Target: Bacterial transcriptional activator domain-containing protein from Acidobacteriota; the sequence may cover only one domain of it: MVAAILRQVVGRESESQADNALVSAFRSQIVRALGEGRWRFADHFCDKLLAEEPRNLEAWLLKGHLAWRHFHDTQAALNCFQRVVILGGFESSNEYVARARNSLAQLLEQLS

Starting design, a nanobody (VHH), with both chains numbered sequentially from their first residue: EVQLVESGGGLVQAGGSLRLSCVASGIGYSIEAMAWYRQPPGNERDWVATIYGDDTAYADSVKGRFTVSRDNAKNTLYLQMNSLEPEDTATYYCWDIQLNIWGQGTLVTVSS

Predicted starting complex, target first:
């Protein structure tokens, strides 16, 4: 809904500005949902953010932790953390990749 | 293991200011999605503020008076509380949303 409205208002020539505004709106919704403990809303808006920025490592990492710590969905958590590592590169020094590796290790240890 | 330790609470007169700190410890740990909650005496925990990356959100009751921030070099979350009111009296907790880890709390008492 927000995406469609922003694109209609901004127009085609301003599509990158509309995309930036859209991403900012989704990030705002995520932060509010997290604070209010509305985990499914936070996850929903992460999906919307990822539709605009599919390689957003921060968003994938958050989805992994939501799945693990709040939804108790181990498979979803593994999938998200693996996505971070795949997108960012396993040996990357990127902070989100490092966090995903740590979370994967802990989660796999719990399952063993 | 990650541990969160709050500090900076105390007794302050109405209209005064306090800054709370939440120091995070743990090898390879960096703060990212964090929140402040408070528990007034005899009441449930209430959301105060959330920080996720560079985005913040606040409960309506504290908006304009409280500011959440972080210092990644010190792995520390802050809550700057200005224009304090007696209704702000509570034990304040920091919370790592992604890991679902809480600190021990720090008591803030605001007198008339």
């Amino acid at each position: 809904m927000v995406a469609a409205i922003l694109r209609q208002v901004v127009g085609r020539e301003s599509e990158s500005q509309a995309d930036n505004a859209l991403v900012s709106a989704f990030r705002s919704q995520i932060v509010r949902a997290l604070g209010e403990g509305r985990w499914r809303f936070a996850d929903h808006f992460c999906d919307k953010l990822l539709a605009e920025e599919p390689r957003n490592l921060e968003a994938w990492l958050l989805k992994g932790h939501l799945a693990w710590r709040h939804f108790h969905d181990t498979q979803a958590a593994l999938n998200c953390f693996q996505r971070v590592v795949i997108l960012g590169g396993f040996e990357s020094s990127n902070e989100y990749v490092a966090r995903a590796r740590n979370s994967l290790a802990q989660l796999l240890e719990q399952l063993s | 293991e990650v541990q969160l330790v709050e500090s900076g609470g105390g007794l302050v007169q109405a209209g005064g200011s306090l800054r709370l700190s939440c120091v995070a410890s743990g090898i390879g740990y960096s703060i990212e999605a964090m929140a402040w909650y408070r528990q007034p005496p005899g009441n449930e925990r209430d959301w105060v503020a959330t920080i996720y990356g560079d985005d913040t959100a606040y409960a309506d009751s504290v908006k304009g008076r409280f500011t959440v921030s972080r210092d990644n070099a010190k792995n520390t979350l802050y809550l700057q509380m200005n224009s304090l009111e007696p209704e702000d009296t509570a034990t304040y907790y920091c919370w790592d949303i992604q890991l679902n880890i809480w600190g021990q709390g720090t008591l803030v008492t605001v007198s008339s």

All structures and binding outcomes below are computed estimates of interface quality; none has been tested by experiment.

## Design 1: S30K and G53H

Probably, S30K with G53H leaves the binder binding the target less tightly, and the baseline stays as it was. In the baseline, S30 in CDR1 only grazes the target's R99, and G53 in CDR2 has equally marginal contact with the target's R27 and E58. Neither new side chain is placed reliably in the model, so no replacement contacts can be described. One plausible contribution is charge: a lysine at position 30 would bring a positive group toward the target's R99, which is also positive. The two substitutions were made together, so their effects cannot be separated.

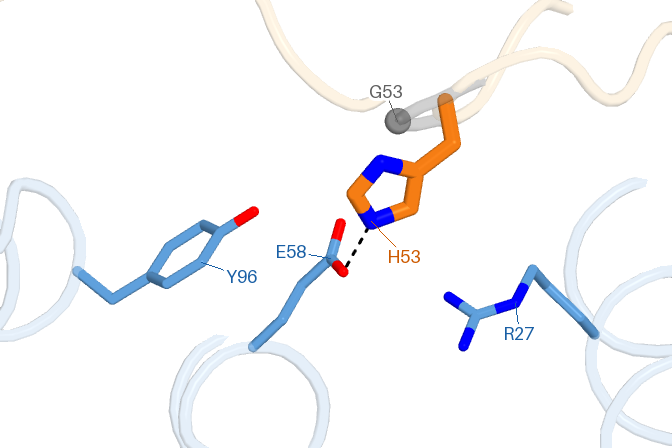
Close-up of G53H in CDR2, with the old side chain in gray, the new one in orange and the target's R27, E58 and Y96 in blue. Each close-up shows one of several predicted models, with close polar atoms joined by dashes; the text goes by what most predictions agree on, which may be fewer bonds.

## Design 2: I31L

Binding after I31L is predicted to be about the same, so the baseline is kept. I31 sits in CDR1, where its backbone hydrogen-bonds to the target's R99. With leucine in place, the model shows no lasting contact between this residue and the target. The lost hydrogen bond would suggest some cost, yet none is predicted. The two side chains are similar in size and both are hydrophobic, which may be why the exchange is tolerated.

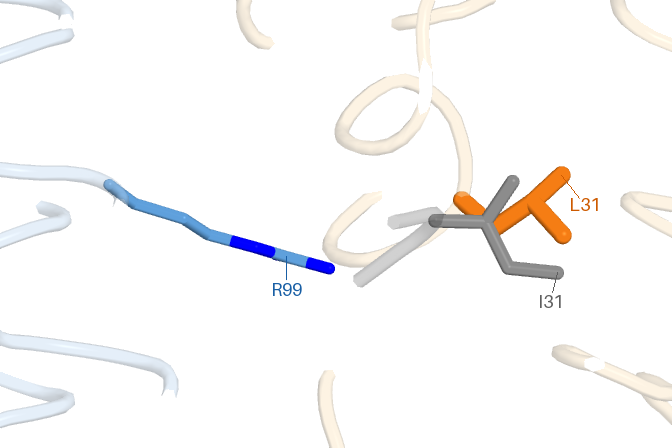
Close-up of I31L in CDR1, with the target's R99.

## Design 3: L99G

Our calculations indicate that L99G disfavors complex formation with the target; the baseline does not change. L99 lies in CDR3 and touches the target's H65 and R69 only lightly. Glycine has no side chain with which to keep even that contact, and its position in the model is uncertain. The likely reason for the drop is the loss of hydrophobic bulk at the edge of the interface, although the light starting contact makes this a tentative reading.

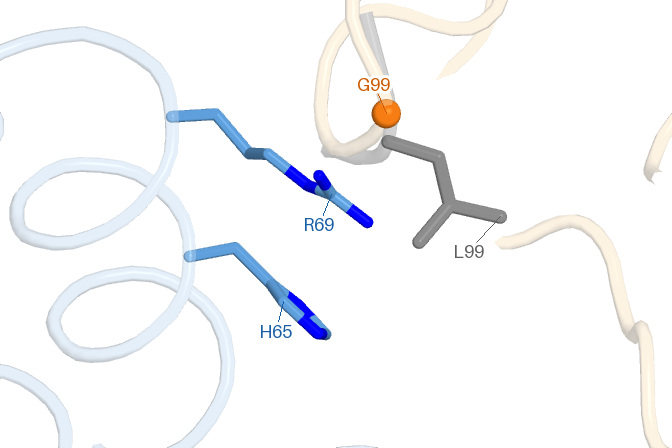
Close-up of L99G in CDR3, with the target's H65 and R69.

## Design 4: Y52L

The modeled complex suggests that Y52L, versus the baseline, does not appreciably change binding to the target, and the substitution is not carried forward. Y52 is a central CDR2 residue. It rests against the target's I30, V31, L34, E58 and L62, and its side chain hydrogen-bonds to the backbone of E58. Leucine keeps only the contact with V31. Elsewhere, the binder's E32 loses its salt bridge with the target's R99, D55 loses contact with V31, and Q98 loses contact with L62. So much lost contact would suggest weaker binding, and the contacts do not explain why the prediction holds level. Leucine does at least remain hydrophobic, as this patch of the target largely is.

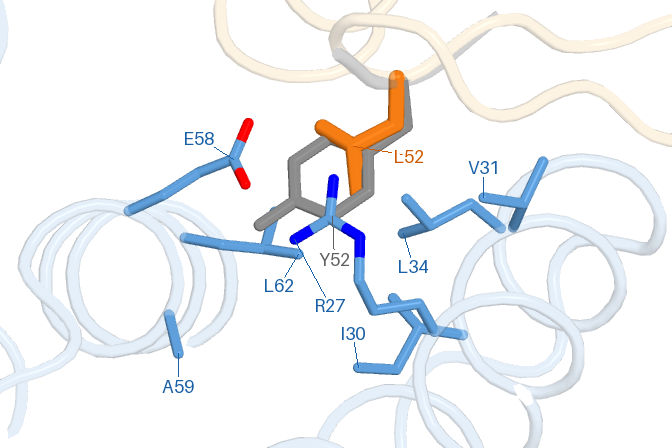
Close-up of Y52L in CDR2, with the target's R27, I30, V31, L34, E58, A59 and L62.

## Design 5: A33Y

Probably, A33Y leaves the binder binding the target less tightly, and the baseline stands. A33 is a small CDR1 residue that just reaches the target's L34. Tyrosine is far larger, and the model does not find a dependable position for it. A likely explanation is crowding, since this part of the interface is already occupied by a small side chain and offers no clear place for a big ring.

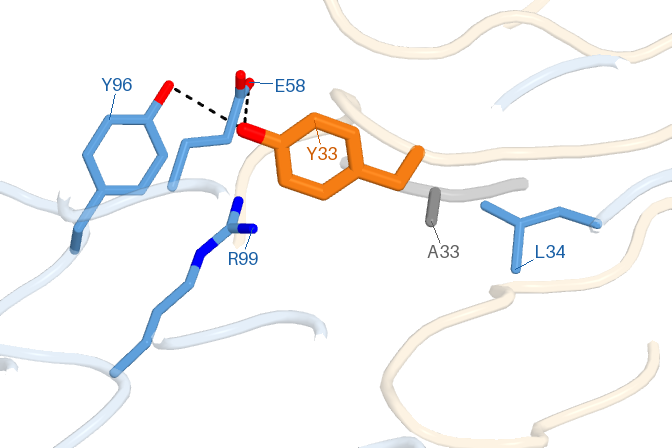
Close-up of A33Y in CDR1, with the target's L34, E58, Y96 and R99.

## Design 6: L99F

Binding after L99F is predicted to be about the same, and the baseline is retained. This is the CDR3 position changed to glycine in design 3. Phenylalanine makes firmer contact with the target's R69 than leucine does. Nearby, the binder's Q98 gains a hydrogen bond to the target's H65 but gives up its contact with L62. These gains and losses may roughly cancel. Taken with L99G, the result suggests that position 99 benefits from a hydrophobic side chain but gains little from a larger one.

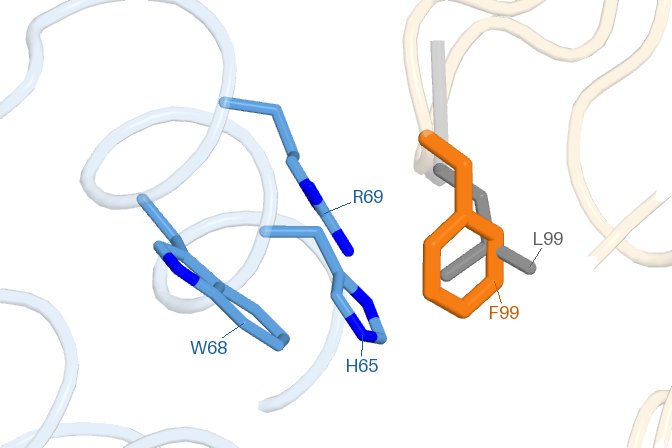
Close-up of L99F in CDR3, with the target's H65, W68 and R69.

## Design 7: T50K and Q98P

Our calculations indicate that T50K together with Q98P disfavors complex formation with the target, leaving the baseline in place. In CDR2, T50 lies against the target's V31 and G35. In CDR3, Q98 lies against L62 and H65. Both replacements are modeled without a trustworthy position, so their own contacts remain unknown. Lysine would put a charge beside the hydrophobic V31, and proline removes the polar side-chain group of glutamine; either could contribute. The pairing hides which substitution matters more.

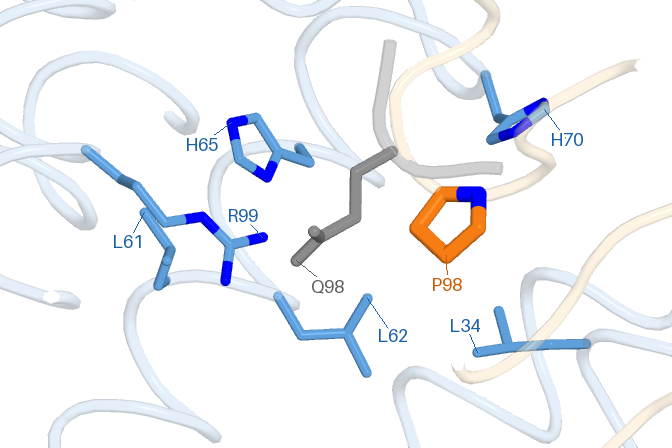
Close-up of Q98P in CDR3, with the target's L34, L61, L62, H65, H70 and R99.

## Design 8: E32D

The modeled complex suggests that E32D, versus the baseline, tightens binding to the target, and this design becomes the new baseline. E32, in CDR1, forms a salt bridge with the target's R99 while also pressing against the target's E58, a residue of the same negative charge. Aspartate keeps the salt bridge. It still lies near E58 but no longer presses against it. The shorter acid probably helps by holding the favorable charge pair with less contact against the unfavorable one.

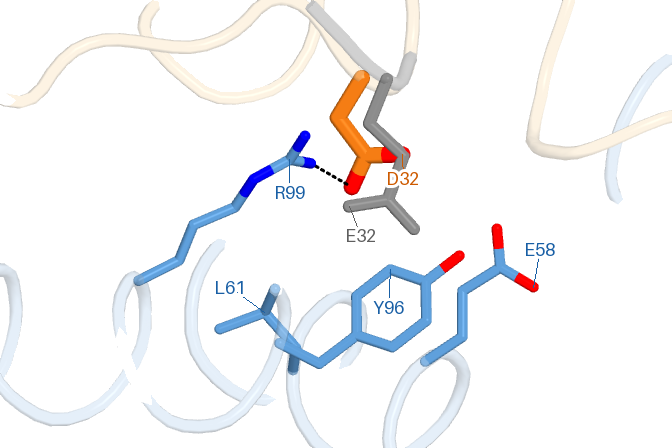
Close-up of E32D in CDR1, with the target's E58, L61, Y96 and R99.

## Design 9: Q98D

Probably, Q98D leaves the binder binding the target less tightly, so the E32D design remains the baseline. In that baseline, Q98 in CDR3 contacts the target's L62 and H65 and hydrogen-bonds to H65. Aspartate keeps both the contact and the hydrogen bond with H65 but loses L62. A shorter, charged side chain is a poor match for a leucine, which is a likely reason for the decline.

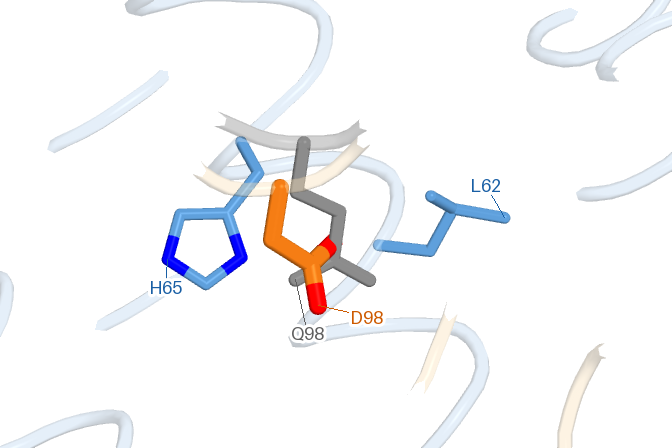
Close-up of Q98D in CDR3, with the target's L62 and H65.

## Design 10: G28N

Binding after G28N is predicted to be much stronger, and the substitution is carried into the baseline. G28 is a CDR1 residue with only slight contact with the target's N102, and N28 itself settles into no lasting contact. The visible changes are in its neighbors: the binder's Y29 now rests against the target's R99, and the backbone of S30 hydrogen-bonds to the target's E95. The benefit therefore seems to be indirect, perhaps through a better placement of CDR1, though these contacts alone do not fully account for so large a change.

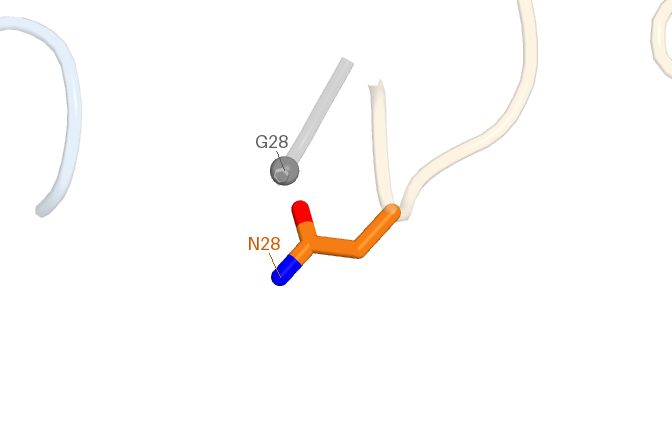
Close-up of G28N in CDR1, where no target residue is close enough to be drawn.

## Design 11: Y29F and Y52D

Our calculations indicate that Y29F combined with Y52D disfavors complex formation with the target, and the baseline is unchanged. Y29 in CDR1 contacts the target's R99, whereas F29 makes no lasting contact. In CDR2, Y52 covers the target's I30, V31, L34, E58 and L62; D52 reaches only V31 and brings a negative charge near the negative E58. Several CDR1 residues shift: I27 contacts R99, the N28 backbone hydrogen-bonds to R99, and I31 contacts E95, while the S30 backbone loses its hydrogen bond to E95. The acid at position 52 looks unfavorable on both charge and polarity, but Y29F may also contribute.

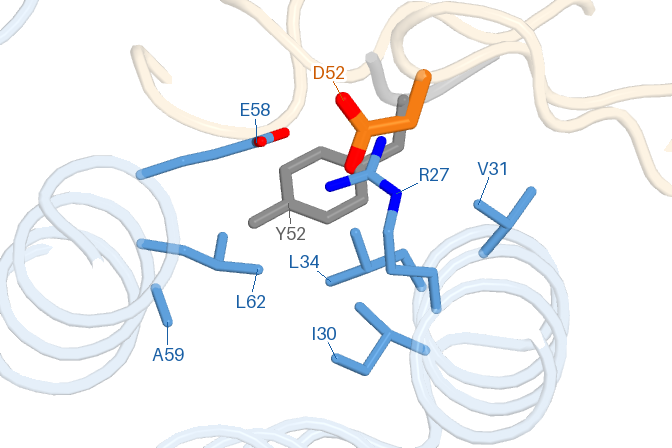
Close-up of Y52D in CDR2, with the target's R27, I30, V31, L34, E58, A59 and L62.

## Design 12: Y52F and Q98Y

The modeled complex suggests that Y52F with Q98Y, versus the baseline, tightens binding to the target; both substitutions enter the new baseline. In CDR2, F52 keeps every target contact of Y52 and adds R27. In CDR3, Q98 contacts L62 and H65 and hydrogen-bonds to R99, while Y98 spreads over L61, L62, H65 and R99. Elsewhere, the backbone of the binder's G53 gains a hydrogen bond to E58, and D96 gains a salt bridge with R99. Two aromatic side chains against a largely hydrophobic surface offer a reasonable explanation, but the gain belongs to the pair.

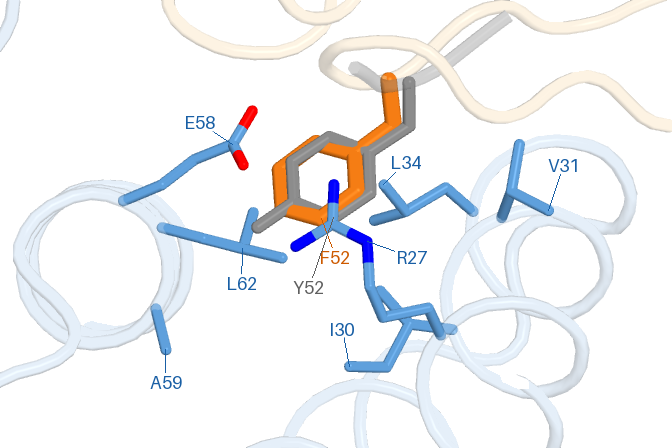
Close-up of Y52F in CDR2, with the target's R27, I30, V31, L34, E58, A59 and L62.

## Design 13: Y29V and D55T

Probably, Y29V with D55T leaves the binder binding the target more tightly, and the pair is carried forward. Y29 in CDR1 contacts the target's R99 and N102, and V29 keeps no lasting contact. In CDR2, D55 has a salt bridge with the target's R27; T55 replaces it with a hydrogen bond to R27 and still contacts R27 and V31. The binder's N28 gains a hydrogen bond to E95, and I31 gains contacts with E95 and Y96. Against this, T50 loses G35 and F52 loses L34. The new CDR1 contacts may outweigh these losses, but the role of each substitution remains unresolved.

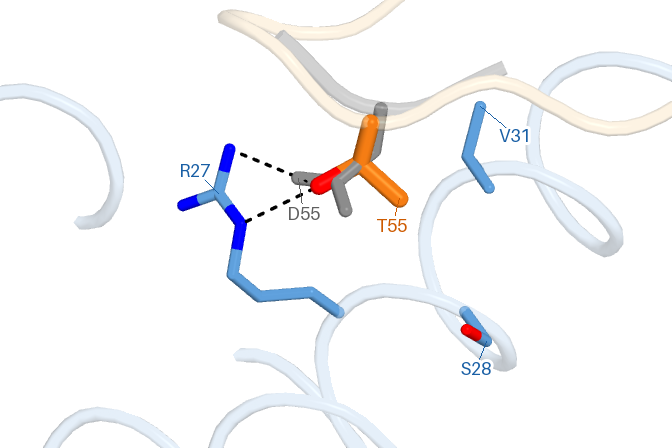
Close-up of D55T in CDR2, with the target's R27, S28 and V31.

## Design 14: D54E

Binding after D54E is predicted to be about the same, and the baseline is kept. D54, in CDR2, only brushes the target's R27, and E54 does no more. The negative charge is preserved and merely sits on a longer side chain, which fits the flat result. The model also loses the hydrogen bond between the binder's N28 and the target's E95, with no clear predicted penalty.

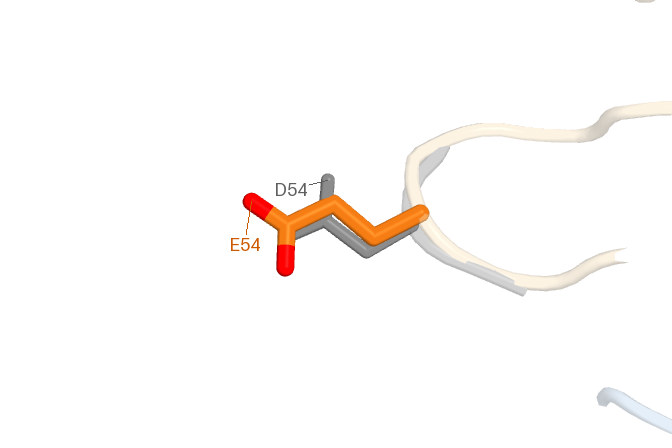
Close-up of D54E in CDR2, where no target residue is close enough to be drawn.

## Design 15: N28G and L99K

Our calculations indicate that N28G with L99K strongly disfavors complex formation with the target, so the baseline stays. N28 in CDR1 hydrogen-bonds to the target's E95; G28 has no lasting contact. The binder's I31 also loses E95, Y96 and R99, although S30 gains a hydrogen bond and contact with R99. In CDR3, L99 lightly touches R69 and R99, and K99 lightly touches R69 and N102. Lysine beside the positive R69 is a likely source of repulsion, and the loss of N28 is another plausible cause. The two cannot be told apart here.

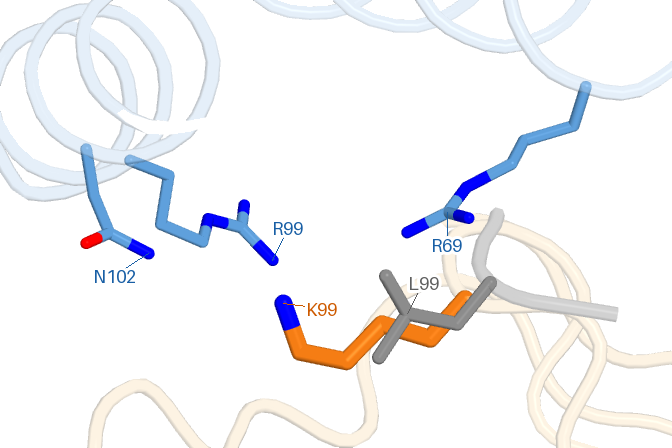
Close-up of L99K in CDR3, with the target's R69, R99 and N102.

## Design 16: G53R and Y98R

The modeled complex suggests that G53R with Y98R, versus the baseline, greatly loosens binding to the target, and neither substitution is kept. In CDR2, the backbone of G53 hydrogen-bonds to the target's E58. In CDR3, Y98 lies against L61, L62 and H65. Neither arginine has a reliable modeled position. Replacing an aromatic side chain with a charged one beside two leucines is probably costly, but G53R may be equally to blame.

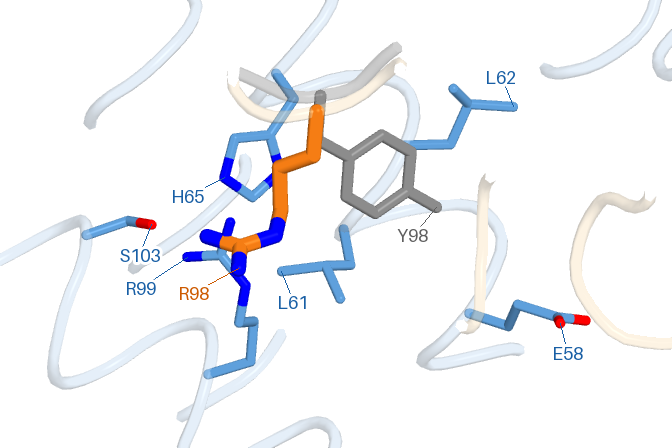
Close-up of Y98R in CDR3, with the variant laid onto the earlier design's pose and the target's E58, L61, L62, H65, R99 and S103 shown.

## Best design

The best design is the one reached with Y29V and D55T, which also carries E32D, G28N, Y52F and Q98Y. It is predicted to bind far better than the starting design: EVQLVESGGGLVQAGGSLRLSCVASGINVSIDAMAWYRQPPGNERDWVATIFGDTTAYADSVKGRFTVSRDNAKNTLYLQMNSLEPEDTATYYCWDIYLNIWGQGTLVTVSS

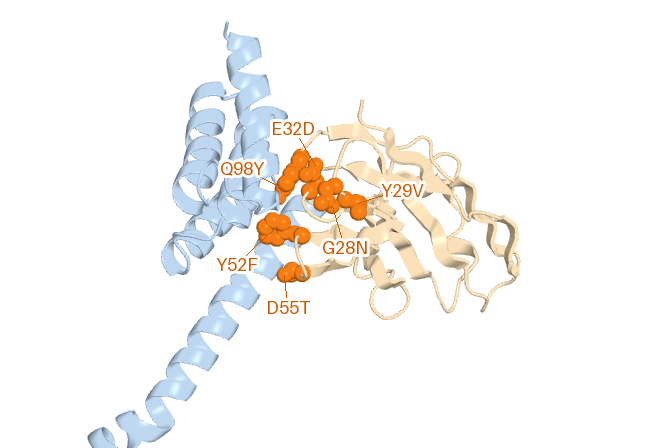
The whole final complex, with the target in pale blue, the binder in pale orange and the side chains that differ from the start as orange spheres.

## What this target wants from a binder

The predictions favor a binder that covers the target's hydrophobic patch and pairs its charges selectively. In CDR2, position 52 suits a hydrophobic side chain, with phenylalanine in the best design lying against I30, V31 and L62; aspartate there appears unfavorable, though it was tried alongside Y29F. Threonine at 55 can serve R27 without a full charge. In CDR3, tyrosine at 98 suits L61, L62 and H65, while aspartate is disfavored, and proline and arginine appear only in weaker pairs. W95 and I97 contact W39, and N100 contacts H70, but these three positions were never varied.

In CDR1, a short acid at 32 is favored for pairing with R99 while easing contact with E58. Asparagine at 28 gives a large predicted gain on its own, even though its contacts explain it only partly. Position 31 accepts isoleucine or leucine, and 33 is best kept small.

The predictions advise against removing the hydrophobic side chain at 99, and probably against a positive charge there, close to R69. Glycine at 53 also looks worth keeping, since both larger replacements coincided with weaker predicted binding, though each came with a second substitution.